Reading a nanobody interface, mutation by mutation

The target is a bacterial HTH merR-type domain-containing protein, possibly just one domain of it, and the binder is a nanobody.

Target sequence: MTTTPEAATITPSMARQHNLTPGQVAEMFNVNPKTVARWASTGVLPSIRTPGGHRRFREADVVALLNR

Starting nanobody: QVQLVESGGGLVRTGGSLRLSCAASGSLDGYNTFKWYRQAPGLQREWIATISSSGRVIYASSVEGRFTGSRENEETVYLYLNNLEPEDTAVYYCEVSEKGGRGSYWGQGTQVTVSS

Folding the sequences together gives this model.
Amino acid sequence: MTTTPEAATITPSMARQHNLTPGQVAEMFNVNPKTVARWASTGVLPSIRTPGGHRRFREADVVALLNR
Amino acid sequence: QVQLVESGGGLVRTGGSLRLSCAASGSLDGYNTFKWYRQAPGLQREWIATISSSGRVIYASSVEGRFTGSRENEETVYLYLNNLEPEDTAVYYCEVSEKGGRGSYWGQGTQVTVSS
Repeated sequence: MTTTPEAATITPSMARQHNLTPGQVAEMFNVNPKTVARWASTGVLPSIRTPGGHRRFREADVVALLNR
Repeated sequence: QVQLVESGGGLVRTGGSLRLSCAASGSLDGYNTFKWYRQAPGLQREWIATISSSGRVIYASSVEGRFTGSRENEETVYLYLNNLEPEDTAVYYCEVSEKGGRGSYWGQGTQVTVSS
């Protein structure tokens, strides 16, 4: 088991808070999942990655973007 | 050109229920998504729910379990407000967008007032 310094702080609480998938976010905004991926990669929408490499999003961050 | 009209707001006592409607005039594609928002005096606008083109509804945590969204057809959606509290007092808006987030149309809002 190894982690990088940047990934060492992902806690069980953080994993639970980041419940939304790119597909779910895309549906909330009516955009292509690739658009959500771009938001994540450019920092527009904060995300974490699962051990399998998939992105997950926090409801609070998604809602903040919806409210802009 | 699409116009949205919200209706169904009013004065209701704590614990009461209301059904809000949002109806579009004009032509929408079959991939549109409606959203419900609300804005209380002095507060920022708050997203409440998204009603996708498939009819699936995604709720903000603050209203989940009390509010229910539904889609009647491509031009009309509802929001059922149950167990209302004074904190739910706001102007409720609907918004519709077409596929890809292009084109966004808003209604004028309908006032919901919850008295104790």

Residues are numbered sequentially along each chain, without an antibody numbering scheme. The site on the target includes a helix bearing Q24, E27, M28 and F29, the loop that follows at N30, and a helical stretch bearing E59, V63, L66 and N67. At the start, the binder's CDR1 and CDR3 meet target N30, its CDR2 lies against E27 and M28, and its framework reaches the stretch around L66.

Every structure and outcome here is a model's prediction, plausible but untested by experiment. Each design is compared with the parent sequence, meaning the best one so far.

Q: Does the S97I, E98L, K99R variant retain less predicted affinity than the parent sequence?

A: Yes, it retains less. In the binder's CDR3, S97 and E98 make backbone hydrogen bonds to target N30, while K99 only grazes it. The variant has no reliable docked position. Two greasy side chains may suit this polar spot poorly, but we cannot single out a mutation.

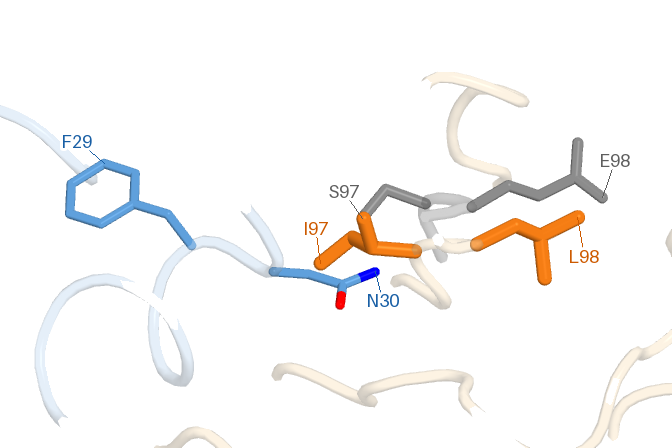
S97I and E98L near target F29 and N30, with old side chains gray, new ones orange and target residues blue. These views use one predicted model apiece and draw its polar contacts as dashes; the text counts only contacts that most of the models share.

Q: Does combining K35I, T50K and E98H hurt predicted binding?

A: Yes, it hurts. Binder K35 in CDR1 rests on target L66, T50 in CDR2 touches M28 and hydrogen bonds to its backbone, and E98 bonds to N30. The model cannot place the variant with confidence. One possible reason is that a long, charged lysine fits badly where threonine meets M28.

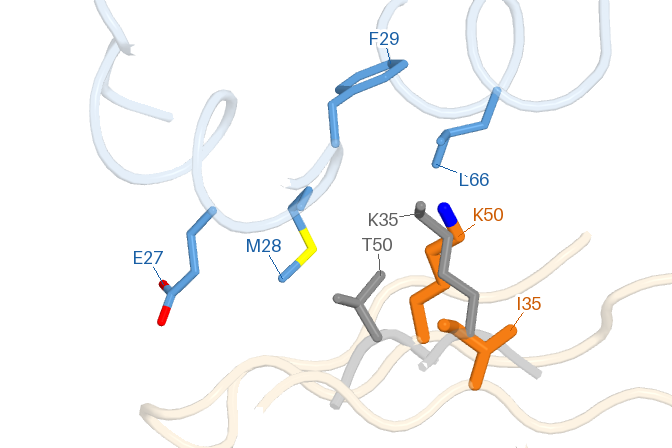
T50K and K35I near target E27, M28, F29 and L66.

Q: Is the design with T33D, R56Y and G101A predicted to be stronger, weaker or unchanged?

A: Weaker. Binder T33 lies against target N30, R56 forms a salt bridge with E27, and G101 pairs backbone to backbone with N30. No dependable pose emerges. Removing a positive charge and adding a negative one near the target's glutamate may contribute.

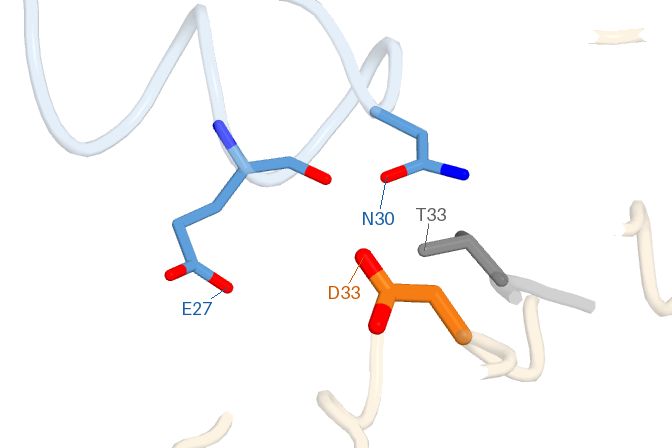
T33D near target E27 and N30.

Q: Does the E98G variant retain less predicted affinity than the parent sequence?

A: No, it holds far more. Binder position 98 keeps its backbone hydrogen bond to target N30, which needs no side chain. Binder T33 gains a hydrogen bond to N30, although K35 leaves L66. Glycine probably lets CDR3 settle around N30 without a bulky, charged group to accommodate. E98G is carried forward.

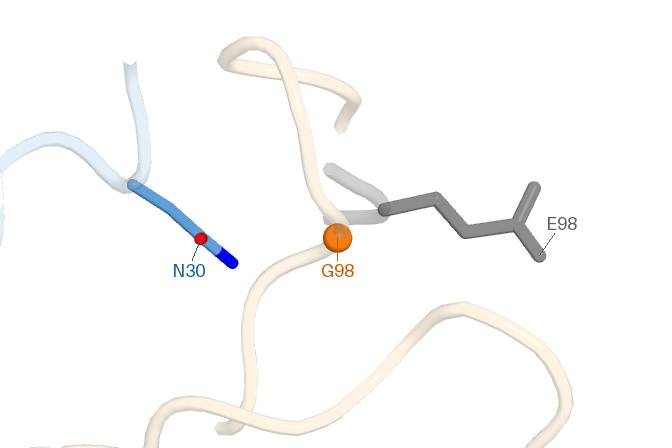
E98G beside target N30.

Q: Do S52T, S97G and K99R together hurt predicted binding?

A: No, it is essentially unchanged. In CDR2, threonine 52 sits against target E27 just as serine does. Binder position 97 loses its backbone hydrogen bond to N30, while arginine 99 makes fuller contact with N30 than lysine does. The loss and gain may cancel, and the parent sequence stays.

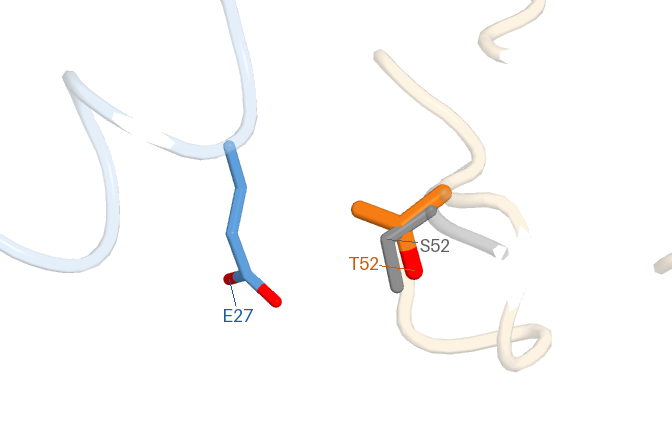
S52T beside target E27.

Q: Which bin does the prediction put I58M in: stronger binder, weaker binder or no change?

A: Weaker binder. Isoleucine 58, in the binder's CDR2, lies on target Q24 and M28. Methionine keeps both and also touches E27, so the contacts do not explain the decline. Touching more of the target need not mean fitting it better.

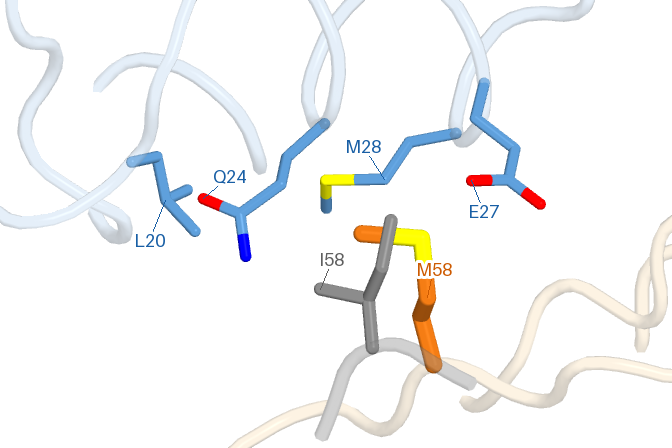
I58M near target L20, Q24, E27 and M28.

Q: Does the T33S, S97D, G101F variant retain less predicted affinity than the parent sequence?

A: Yes, far less. Binder positions 33, 97 and 101 all lose their hydrogen bonds to target N30. Serine 33 still leans on it, aspartate 97 only brushes it, and phenylalanine 101 finds no lasting contact. Binder S52 gains a hydrogen bond to E27, but that apparently cannot replace the network around N30.

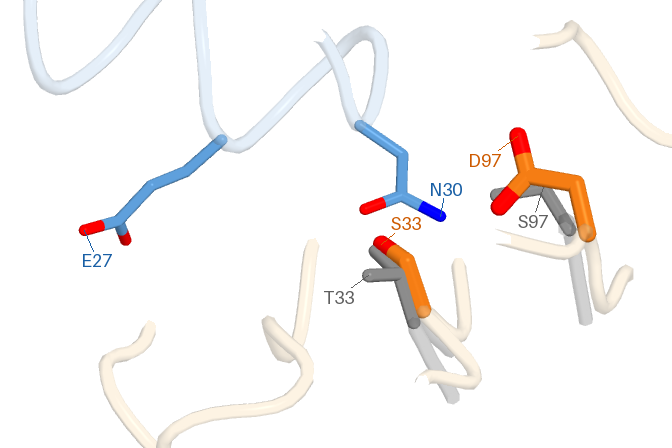
T33S and S97D near target E27 and N30.

Q: Does the combination N32F, Y59F and S97R hurt predicted binding?

A: Yes, badly. In the parent sequence, binder N32 in CDR1 and the backbone of S97 hydrogen bond to target N30, while binder Y59 in CDR2 just skims target E59. The variant's placement is uncertain. A phenylalanine side chain cannot replace asparagine's hydrogen bonding, and arginine may crowd position 97, though neither is tested alone.

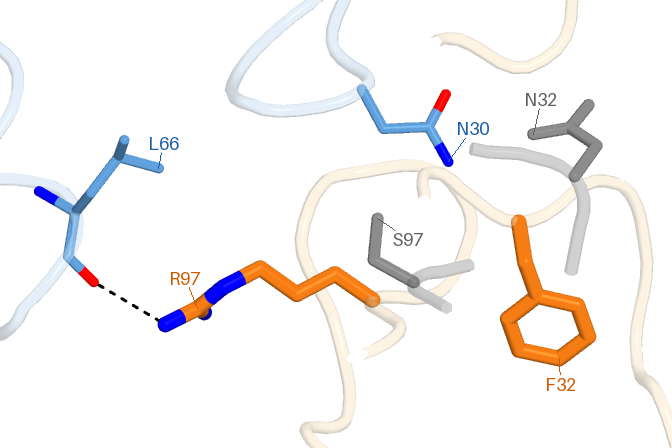
S97R and N32F near target N30 and L66.

Q: Stronger, weaker or no change: what is predicted for R56H, I58N and K99S?

A: Weaker. Binder position 56 trades its salt bridge with target E27 for simple contact. Asparagine 58 hydrogen bonds to E27 and keeps M28 but leaves Q24, and position 99 remains marginal at N30. Binder G101 also loses its backbone bond to N30. The new hydrogen bond seems too little to repay these losses.

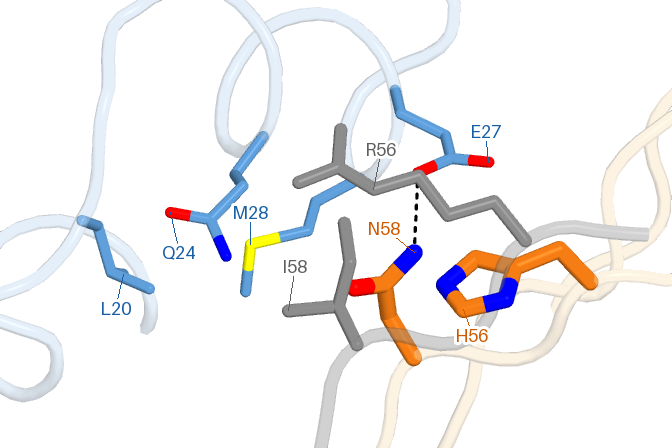
I58N and R56H near target L20, Q24, E27 and M28.

Q: Does the Y31K variant retain less predicted affinity than the parent sequence?

A: Yes, much less. Tyrosine 31, in the binder's CDR1, has no persistent target contact in this parent sequence, and lysine hardly reaches target N30. These contacts leave so large a drop unexplained.

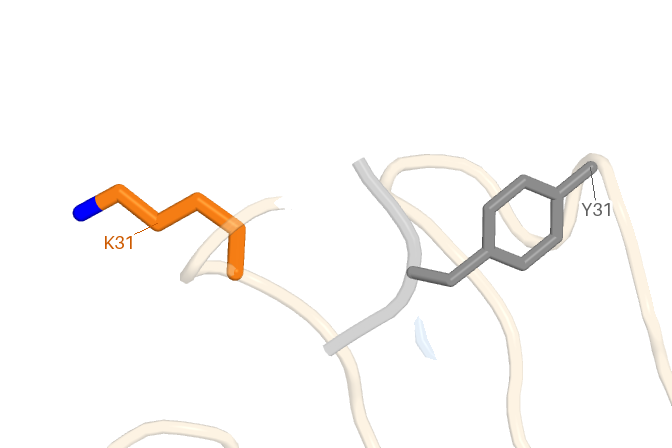
Y31K, with no target residue close enough to be drawn.

Q: Does combining F34M, I58M and S97V hurt predicted binding?

A: No, it helps. The binder shifts, and position 58 moves from target Q24 and M28 into a largely hydrophobic pocket formed by L20, M28, E59, V62, V63 and L66. A flexible, unbranched methionine suits such a space. Binder V97 keeps the backbone bond to N30, and CDR1 position 34 stays off the target.

With the shift, binder T33 leaves N30 to hydrogen bond with the backbone of E27, framework W47 exchanges M28 for N67, and T50 reaches L66. Since I58M alone is predicted to weaken binding, we infer that it needs one or both companions to reach the pocket. All three mutations are carried forward.

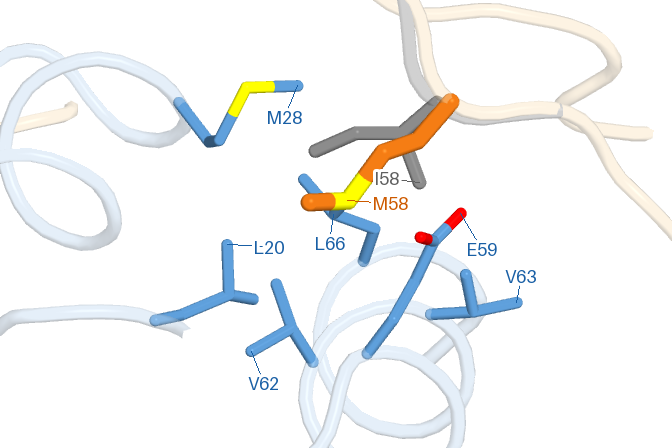
I58M with target L20, M28, E59, V62, V63 and L66.

Q: Is the design with Y31K, G101Q and G103S predicted to be stronger, weaker or unchanged?

A: Stronger. Binder position 31, previously out of contact, now makes a backbone hydrogen bond to target N30. Glutamine 101 gives up glycine's bond to N30, but is long and polar enough to bond to the backbone of target F29 and lie against target V31. Position 103 in CDR3 stays clear of the target, while binder S52 and S53 gain hydrogen bonds to E27.

Y31K alone fares poorly in the earlier parent sequence, so its effect may depend on the pose or its companions. All three mutations are carried forward.

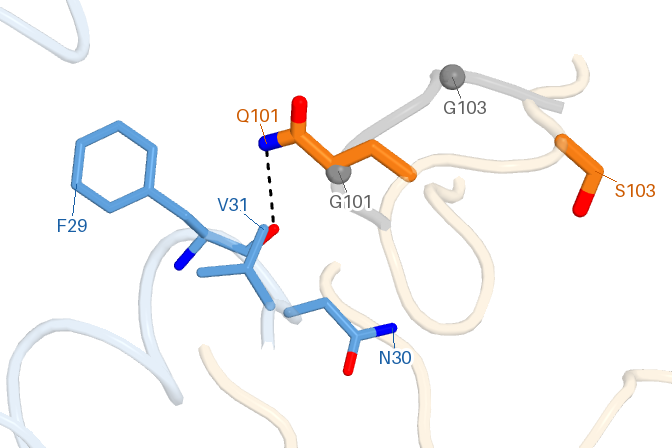
G101Q and G103S near target F29, N30 and V31.

Q: Does the S52A, G98S, G100I variant retain less predicted affinity than the parent sequence?

A: Yes, far less. Binder A52 still touches target E27 and M28 but has no hydroxyl to bond with E27. In CDR3, positions 98 and 100 both lose their backbone bonds to N30, suggesting that the loop needs glycine's small size or flexibility. Binder S53 also loses its bond to E27, and Q101 its bond to F29.

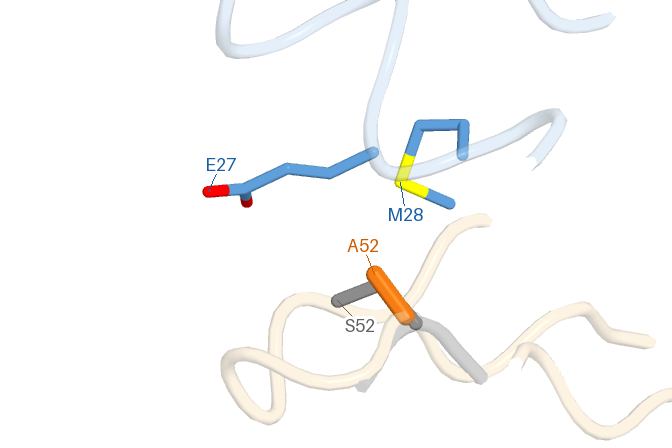
S52A beside target E27 and M28.

Q: Does M58R hurt predicted binding?

A: Yes, severely. Binder position 58 leaves the pocket and lies on target Q24 and M28, probably because burying a charge among hydrophobic side chains is costly. The binder shifts back toward its earlier contacts: T33 returns from E27 to N30, W47 returns from N67 to M28, and T50 loses L66. Framework Y37 gains a hydrogen bond to the backbone of L66, apparently little compensation.

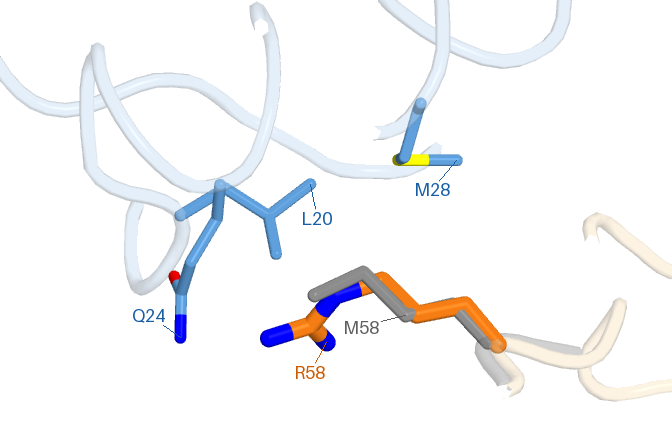
M58R near target L20, Q24 and M28.

Q: Where does the prediction sort K31N, M58F and V97Q: stronger, weaker or no change?

A: Much weaker. Binder positions 31 and 97 keep their backbone bonds to target N30, but phenylalanine 58 sits outside the pocket, on Q24, E27 and M28. The binder shifts, with T33 and W47 returning to their earlier partners and T50 losing L66. The resemblance to M58R suggests that a rigid ring fits the pocket poorly, though the other mutations may contribute.

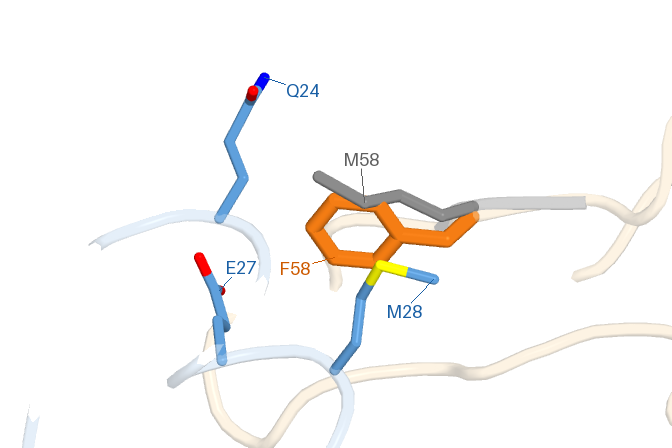
M58F near target Q24, E27 and M28.

Q: Does the T50V, S52Q, G98K variant retain less predicted affinity than the parent sequence?

A: Yes, far less. Binder T50 rests on target M28 and L66, S52 hydrogen bonds to E27, and G98 bonds through its backbone to N30. The model finds no trustworthy arrangement for the variant. Longer side chains at 52 and 98 may crowd these close contacts.

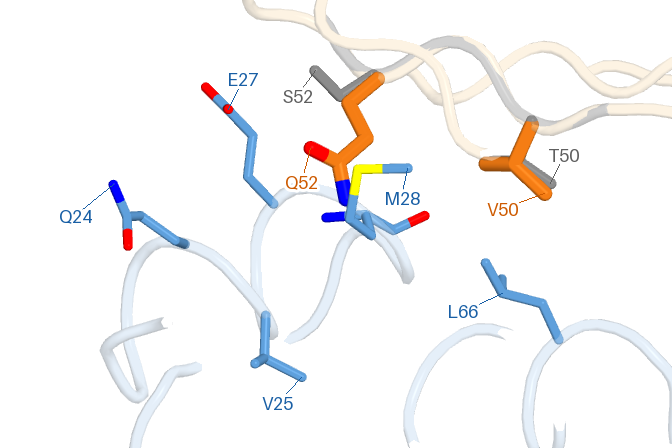
S52Q and T50V near target Q24, V25, E27, M28 and L66.

The best design overall carries Y31K, F34M, I58M, S97V, E98G, G101Q and G103S. It is predicted to bind far better than the start, with a confidently modelled interface.

Final nanobody: QVQLVESGGGLVRTGGSLRLSCAASGSLDGKNTMKWYRQAPGLQREWIATISSSGRVMYASSVEGRFTGSRENEETVYLYLNNLEPEDTAVYYCEVVGKGQRSSYWGQGTQVTVSS

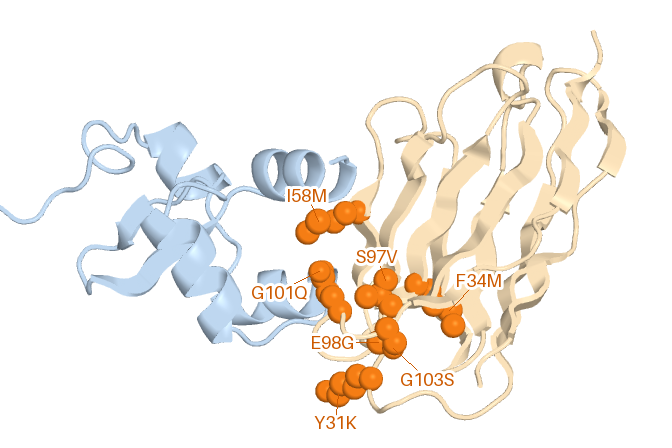
The final complex, with the target pale blue, the binder pale orange and side chains that differ from the start as orange spheres.

So what does this target want? The predictions favor methionine at binder position 58, provided the pose lets it enter the pocket between target L20, M28, V62, V63 and L66, with binder W47 and T50 covering the nearby hydrophobic surface. At target E27 they favor small hydrogen-bonding side chains, here binder T33, S52, S53 and S54. Target N30 is held by the binder's backbone at 31, 97, 98 and 100, where glycine appears to suit 98 and 100, and binder Q101 extends the contact to target F29 and V31.

The predictions argue against a charge, and probably an aromatic ring, at binder position 58. Designs that enlarge 98 or 100, or strip the hydroxyl from 52, also fare poorly, though always alongside other mutations. Judge each mutation in its context, because the same side chain can meet a different surface once the binder shifts.